# A Two-Helix Minibinder on an Ankyrin Repeat Protein

A tyrosine on one of the target's first helices was the landmark of this site, surrounded by aromatic, charged and small side chains of the starting binder. The target was an ankyrin repeat domain-containing protein from Enterobacterales, and the binder was a 63-residue pair of helices joined by a loop. All structures and binding effects described here were predicted by computation, not measured in a laboratory.

Target sequence: MDEFSLDTLKSYIEKNQTSLFYDYLIKHQLDTNINILSWCLLSIFSKSENENHQYYNLFCLVVGLFKDVNTPINGRLPLEIAYSINNIKFYIHLLLNGADPQKKNSKYKSTYEIIIKDENEKFLSYIMRYEQSLINEIQKRKSTH

Starting binder: MKKRKKKRLMKEFKALAESYLSFQSEIRNSEEDISPEEFKKYRKRIKSFKKEARKIIKKYRKA

Predicted complex (target, then binder):
Amino acid sequence: MDEFSLDTLKSYIEKNQTSLFYDYLIKHQLDTNINILSWCLLSIFSKSENENHQYYNLFCLVVGLFKDVNTPINGRLPLEIAYSINNIKFYIHLLLNGADPQKKNSKYKSTYEIIIKDENEKFLSYIMRYEQSLINEIQKRKSTH
Amino acid sequence: MKKRKKKRLMKEFKALAESYLSFQSEIRNSEEDISPEEFKKYRKRIKSFKKEARKIIKKYRKA
């Protein structure tokens, strides 16, 4: 059985080797390890500032493995981090995966509150554009029982 | 015997992951023009991919 190496995982991320990355995660059962998934996501965020979308596919895979995309990473929500690095594609993808702009971080601040305080109309417009779809999905879940 | 079942399930998972990434390329190309209607459709497809992935991974671990 091959030994897990964080350096190997880091290399797959740095070299953007998507197929090797997910194969490695599944073989080592890391797809349920929130600490490793959070580490992967932070690493991808750090490479994706200011609309750098090179790592979009890796980002989508890691986000897709999260059971709850509203899981704080070092006290910050993933949606909040995508906003802070000014990456609209990552931000929209998190909304597609169920990120809640009103979910509060460890300091009791939501991404919505942060965006409003900053007066960032661009990011706010995407929340407003998709708000009805998010509300409808929540109501649909409640009505299936 | 069990190794063959795990290999088959890993191949199935890889196919699903590749389909998911192909779908993500469609979203990437539509980035600025995703309508509320498209957002709803994409959200449903993402939920479906996640459900199927969880089923395969669960079978993989039981094998």

The binder's first helix ran from that tyrosine, Tyr22, toward the target's Cys60 and His93. Its loop reached the target's Arg129 and Tyr130, and its second helix returned past Leu96 to Asp31. Each mutant was built on the best design so far, the current lead, and compared with it. All mutations were in the binder.

## The helical faces

The predicted effect of Lys40→Arg on binding was neutral. Lys40, in the second helix, only grazed the target's Ser133, and arginine found no steady partner. Exchanging one long cation for another at the rim apparently mattered little, and the starting design stayed.

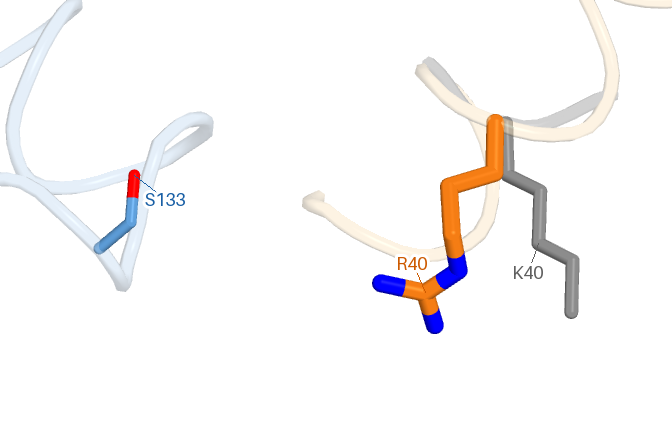
Lys40→Arg beside the target's Ser133, with the old side chain gray, the new one orange and target residues blue, as in all close-ups. The close-ups each come from a single predicted structure, whose polar contacts are dashed; the description keeps to bonds found in a majority of the models.

For Phe13→Gln, predicted affinity was higher than that of the current lead. The phenylalanine, in the first helix, had packed against the target's Tyr22 and Ile26. Glutamine gave up Ile26 but still lay against Tyr22 and added a hydrogen bond to it. An amide may suit a neighbor that is both aromatic and polar. This mutant became the current lead.

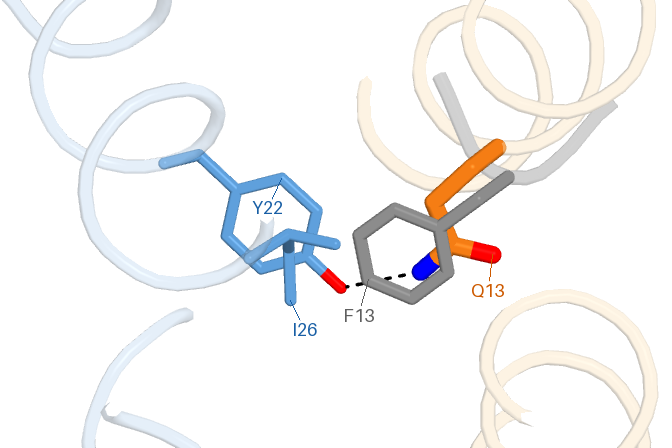
Phe13→Gln with the target's Tyr22 and Ile26.

Lys50→Tyr drew a computed verdict of far worse. From the second helix, the lysine had rested on the target's Gly64 and hydrogen-bonded to Asn97. With tyrosine, no reliable binding arrangement emerged. A rigid ring may not fit where a slender, flexible chain did, though no dependable structure showed this. Lys50 was retained.

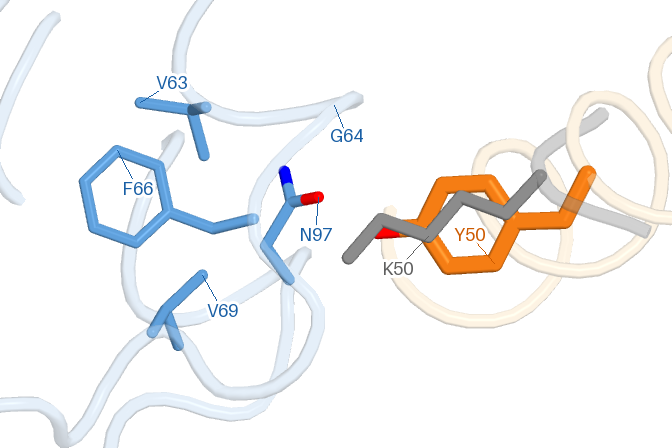
Lys50→Tyr, laid onto the earlier design's pose, near the target's Gly64, Phe66 and Asn97.

Ala17→Gly/Arg54→Phe, modelled against the target, showed a loss in affinity and was dropped. In the first helix, Ala17 had packed on the target's Tyr22, which glycine scarcely reached. In the second, phenylalanine settled against the target's Lys67, which arginine had only brushed. Glycine removes a methyl group and tends to destabilize helices, making it a plausible cause, but neither mutation was tested alone.

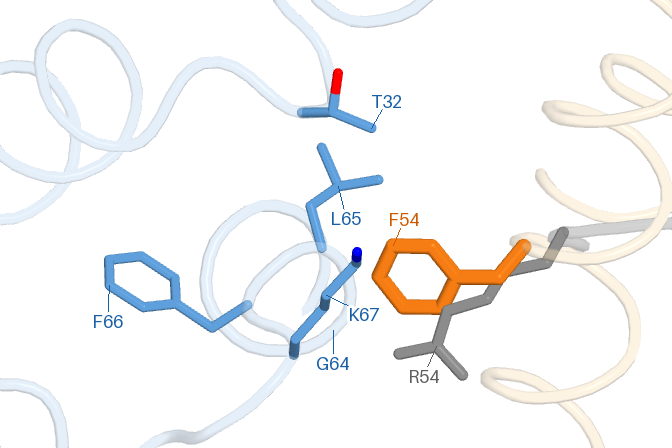
Arg54→Phe near the target's Leu65, Phe66 and Lys67.

## The loop and the second helix

The computed effect of Glu31→Val/Ala53→Tyr was favorable. The loop's Glu31 had begun with a salt bridge to the target's Lys89, but in the current lead neither it nor Ala53 held a steady contact. Valine packed against the target's Lys89 and Ile92. Tyrosine reached from the second helix to the target's Tyr22 and Leu65 and hydrogen-bonded to Asp31. Both idle positions now engaged the target, so either could have contributed, and the pair was carried forward.

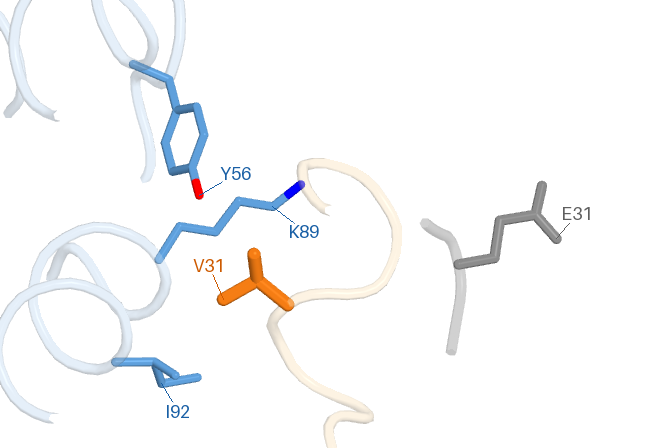
Glu31→Val near the target's Tyr56, Lys89 and Ile92, with the old binder laid onto the new pose.

With Asp33→Glu/Phe39→Leu, expected affinity fell far below that of the current lead. Phe39, early in the second helix, had lain against the target's Leu95, Leu96 and Tyr130; the smaller leucine missed Leu95. In the loop, glutamate lost aspartate's faint contact with the target's Arg129. The binder shifted, and its loop lost backbone hydrogen bonds to Tyr126 and Arg129. Both mutations were discarded.

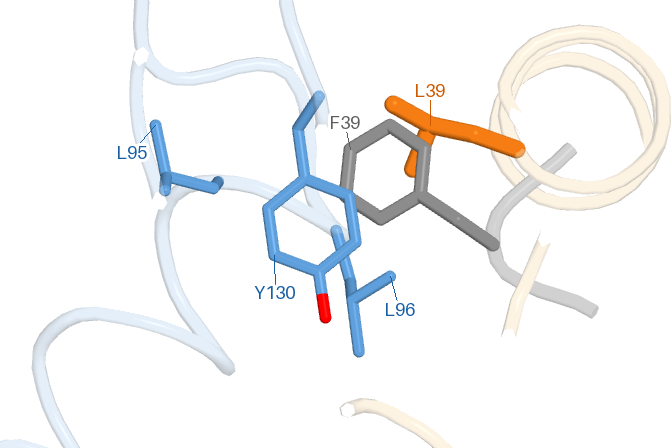
Phe39→Leu with the target's Leu95, Leu96 and Tyr130.

Ser35→Leu/Ile57→Tyr was predicted to make no real difference. Loop position 35 only skimmed the target's Tyr130 with either side chain. Late in the second helix, tyrosine packed on and hydrogen-bonded to the target's Thr32, whereas isoleucine had been loosely near Ile26 and Asp31. The binder's Gln13 lost its hold on Tyr22, perhaps offsetting this, and the current lead stood.

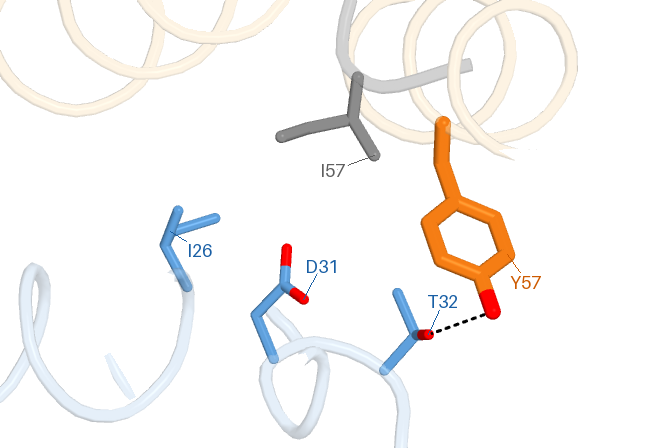
Ile57→Tyr with the target's Ile26, Asp31 and Thr32.

Phe39→Leu/Tyr53→Leu, assessed against the target, gave a large predicted loss in affinity and was rejected. Leu39 again fell short of the target's Leu95. Leu53 hardly reached the target's Tyr22 and Leu65 and had no hydroxyl to offer Asp31. Leucine preserved the hydrophobic character of both positions but apparently lacked the reach of the rings.

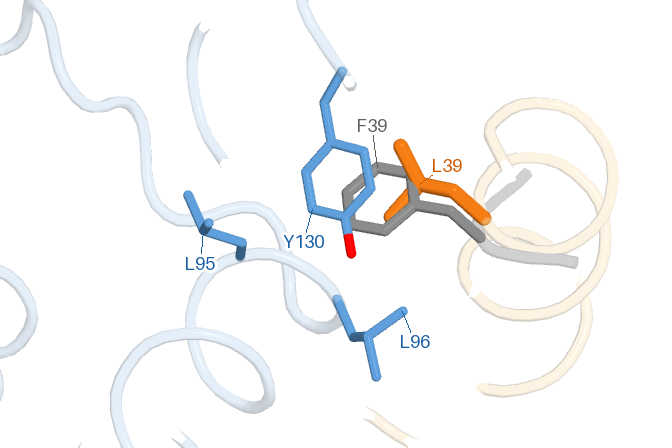
Phe39→Leu against the target's Leu95, Leu96 and Tyr130.

The modelled effect of Ser25→Met/Pro36→Ile was neutral. In the first helix, methionine packed on the target's Asn57, which serine had merely approached. At the start of the second, isoleucine loosened the contact that proline had made with the target's Arg129. The changes may have cancelled, or both may have been unimportant; neither was kept.

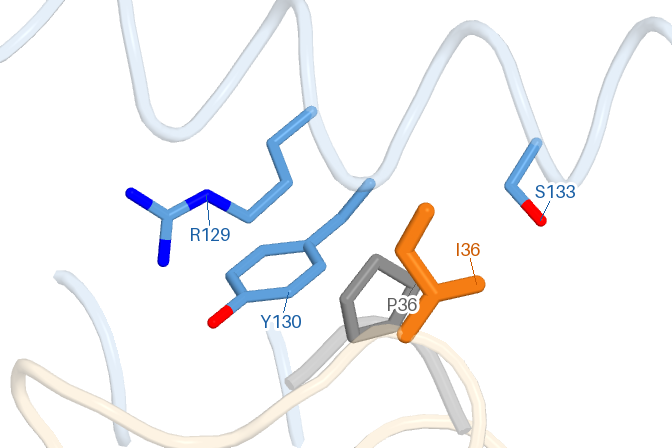
Pro36→Ile near the target's Arg129, Tyr130 and Ser133.

For Val31→Phe/Tyr53→Ile, computed affinity was lower than that of the current lead. Phenylalanine kept valine's contacts with the target's Lys89 and Ile92 and added Ile88. Isoleucine, like leucine before it, withdrew from the target's Tyr22 and Leu65 and could not bond to Asp31. Losing the tyrosine was the likelier cause, although a cost from the bulkier loop residue was not excluded. The pair was set aside.

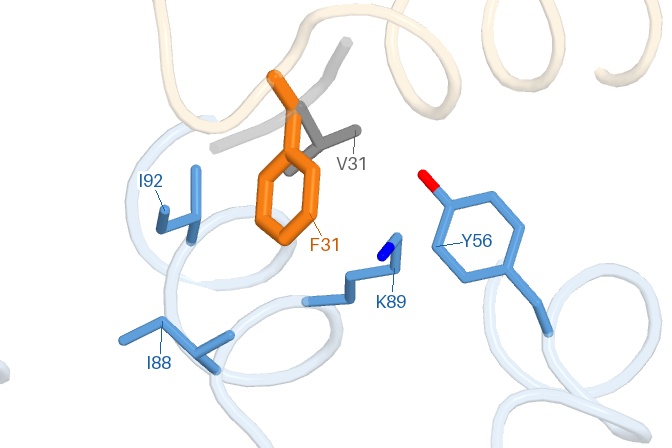
Val31→Phe with the target's Ile88, Lys89 and Ile92.

Gln13→Asn/Asp33→Lys was called far worse by the prediction and was not adopted. Asparagine, a methylene shorter than glutamine, lost both packing and hydrogen bonding with the target's Tyr22. Lysine reversed the charge near the target's Arg129 and found no partner. The binder shifted, as it had when Asp33 was replaced before, hinting that the aspartate helped shape the loop despite its faint contact.

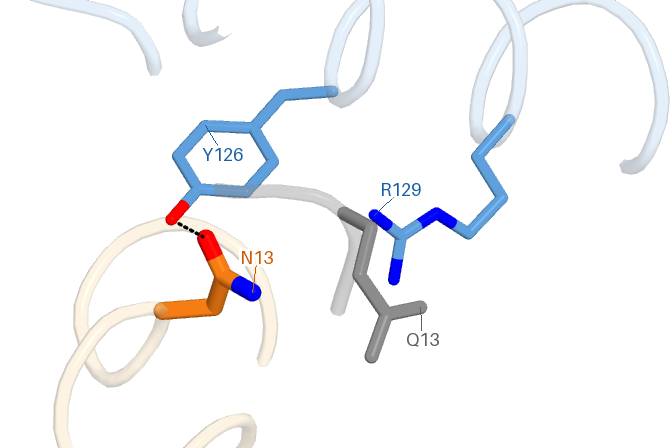
Gln13→Asn, with the old binder laid onto the new pose and the target's Tyr126 and Arg129 drawn.

Ile34→Leu, modelled against the target, left affinity essentially unchanged. The loop's isoleucine had made backbone hydrogen bonds to the target's Arg129 and Tyr130. Leucine kept the Tyr130 bond and packed on Leu96. A position working through its main chain might well tolerate an isomer. Ile34 remained.

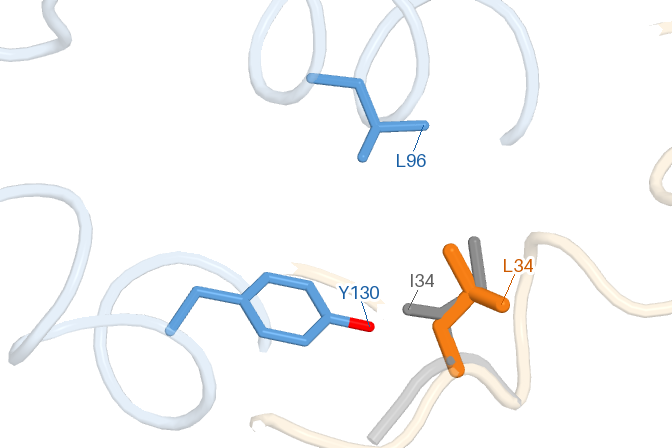
Ile34→Leu with the target's Leu96 and Tyr130.

The predicted effect of Phe39→Leu alone was detrimental. Leucine again retained the target's Leu96 and Tyr130 but lost Leu95, suggesting that the full ring was needed to cover this hydrophobic patch. Both double mutants containing it had fared worse still on the same lead, so Asp33→Glu and Tyr53→Leu probably carried costs of their own. Phe39 was kept.

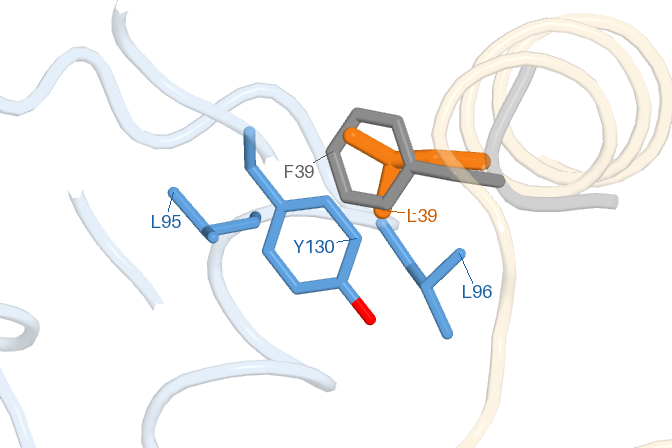
The single mutation Phe39→Leu with the target's Leu95, Leu96 and Tyr130.

## The first helix and the charged margins

With Gln24→Ala/Arg28→Ala, expected affinity rose above that of the current lead. Gln24 had packed on the target's Cys60 and His93 and hydrogen-bonded to the latter. Arg28 had lain on the target's Tyr56 and bonded to the backbone of His53. Both alanines packed on Tyr56, Ala24 also on Cys60 and Ala28 on Lys89, while the binder's Tyr20 took over the bond to His93. Small, helix-favoring residues may have let the first helix seat more snugly, though their separate contributions were unknown. This became the current lead.

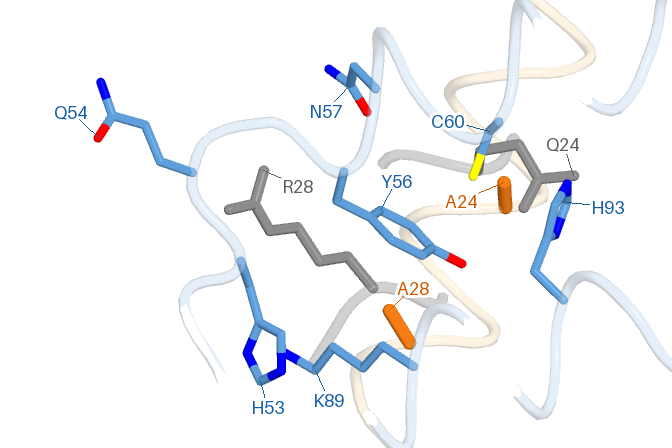
Gln24→Ala/Arg28→Ala near the target's His53, Tyr56, Cys60, Lys89 and His93.

Glu32→Asp/Lys40→Arg received a computed verdict of no difference. The shorter loop aspartate gave up packing on the target's Ile88 and a salt bridge to Lys122, but hydrogen-bonded to Tyr126. Arginine now formed a salt bridge with the target's Glu137 while remaining, like lysine, near the positive Lys140. Such exchanges of exposed polar contacts often yield little, and the current lead was unchanged.

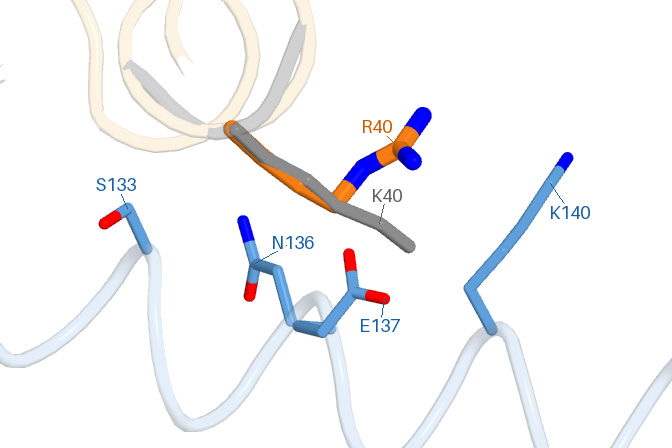
Lys40→Arg with the target's Asn136, Glu137 and Lys140.

Lys14→Arg/Arg61→Glu, evaluated against the target, showed no appreciable change in predicted affinity. In the first helix, arginine preserved the salt bridge to the target's Asp23 but not the packing on Tyr22. Near the binder's C-terminus, glutamate lost Arg61's contacts with the target's Ile26, Gln29 and Asp31, including a salt bridge. The contacts did not explain why this cost so little. Neither mutation was retained.

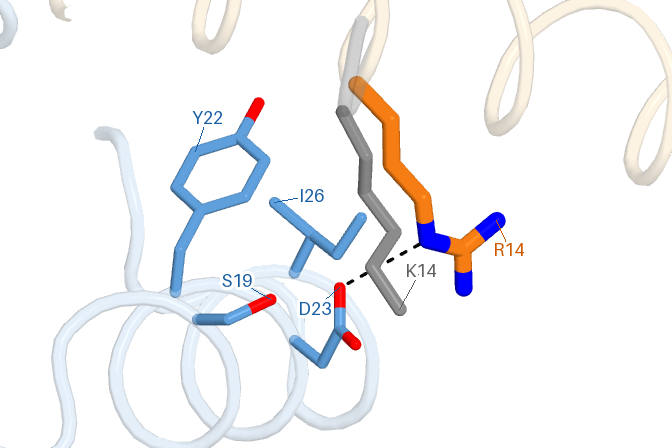
Lys14→Arg near the target's Tyr22 and Asp23.

The computed effect of Ala28→Glu/Arg54→Phe was neutral, and the pair was not kept. Glutamate stayed against the target's Tyr56 but lost alanine's contact with Lys89. Phenylalanine packed on the target's Phe66 and Lys67, where arginine had no steady contact. Its tolerance here, albeit on a different lead, pointed further toward Gly17 as the source of the earlier loss.

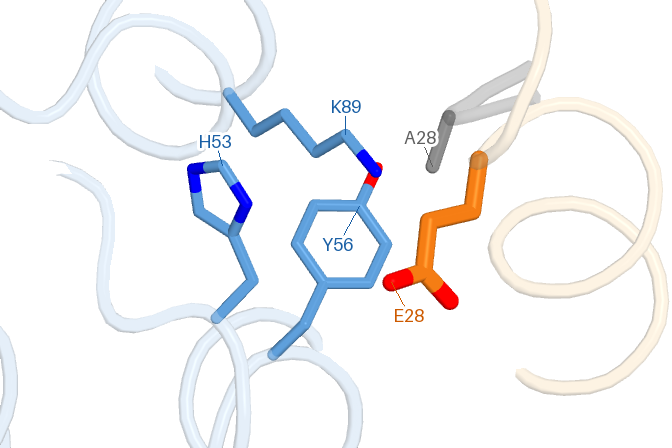
Ala28→Glu near the target's His53, Tyr56 and Lys89.

## What the site asked of a binder

The best design carried Phe13→Gln/Gln24→Ala/Arg28→Ala/Glu31→Val/Ala53→Tyr. It was predicted to bind far better than the starting design, with a confidently modelled interface.

Final binder: MKKRKKKRLMKEQKALAESYLSFASEIANSVEDISPEEFKKYRKRIKSFKKEYRKIIKKYRKA

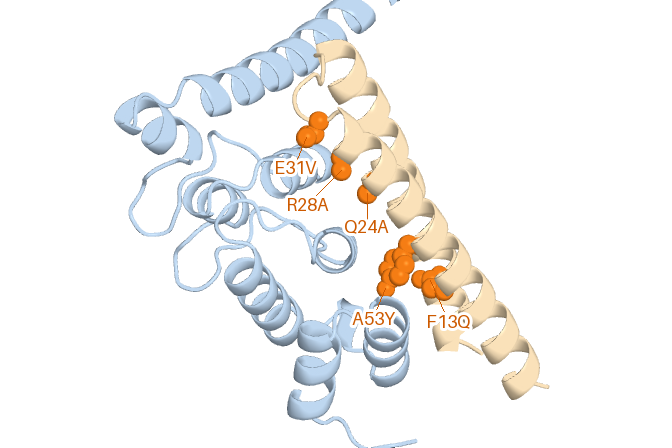
The final complex, with the target pale blue, the binder pale orange and side chains differing from the start shown as orange spheres.

The predictions favored phenylalanine at binder position 39, covering the target's Leu95, Leu96 and Tyr130, and a slender lysine at 50, beside Gly64 and Asn97. Around the target's Tyr22 and Ile26, they preferred side chains combining packing with hydrogen bonding: glutamine at 13 and tyrosine at 53, the latter reaching the target's Asp31. With evidence from paired mutations only, they also favored alanines at 24 and 28 against the target's Tyr56, and valine at 31 against Ile92.

They argued against leucine at binder position 39, tyrosine at 50 and aliphatic replacements at 53, and more tentatively against glycine at 17, asparagine at 13 and replacing Asp33. Extra contacts at the margins, from positions 40, 54 and 57, brought no predicted gain in the mutants tried. The favored binder matched side-chain size to each patch: rings where it had to reach, and small residues where its helix lay close.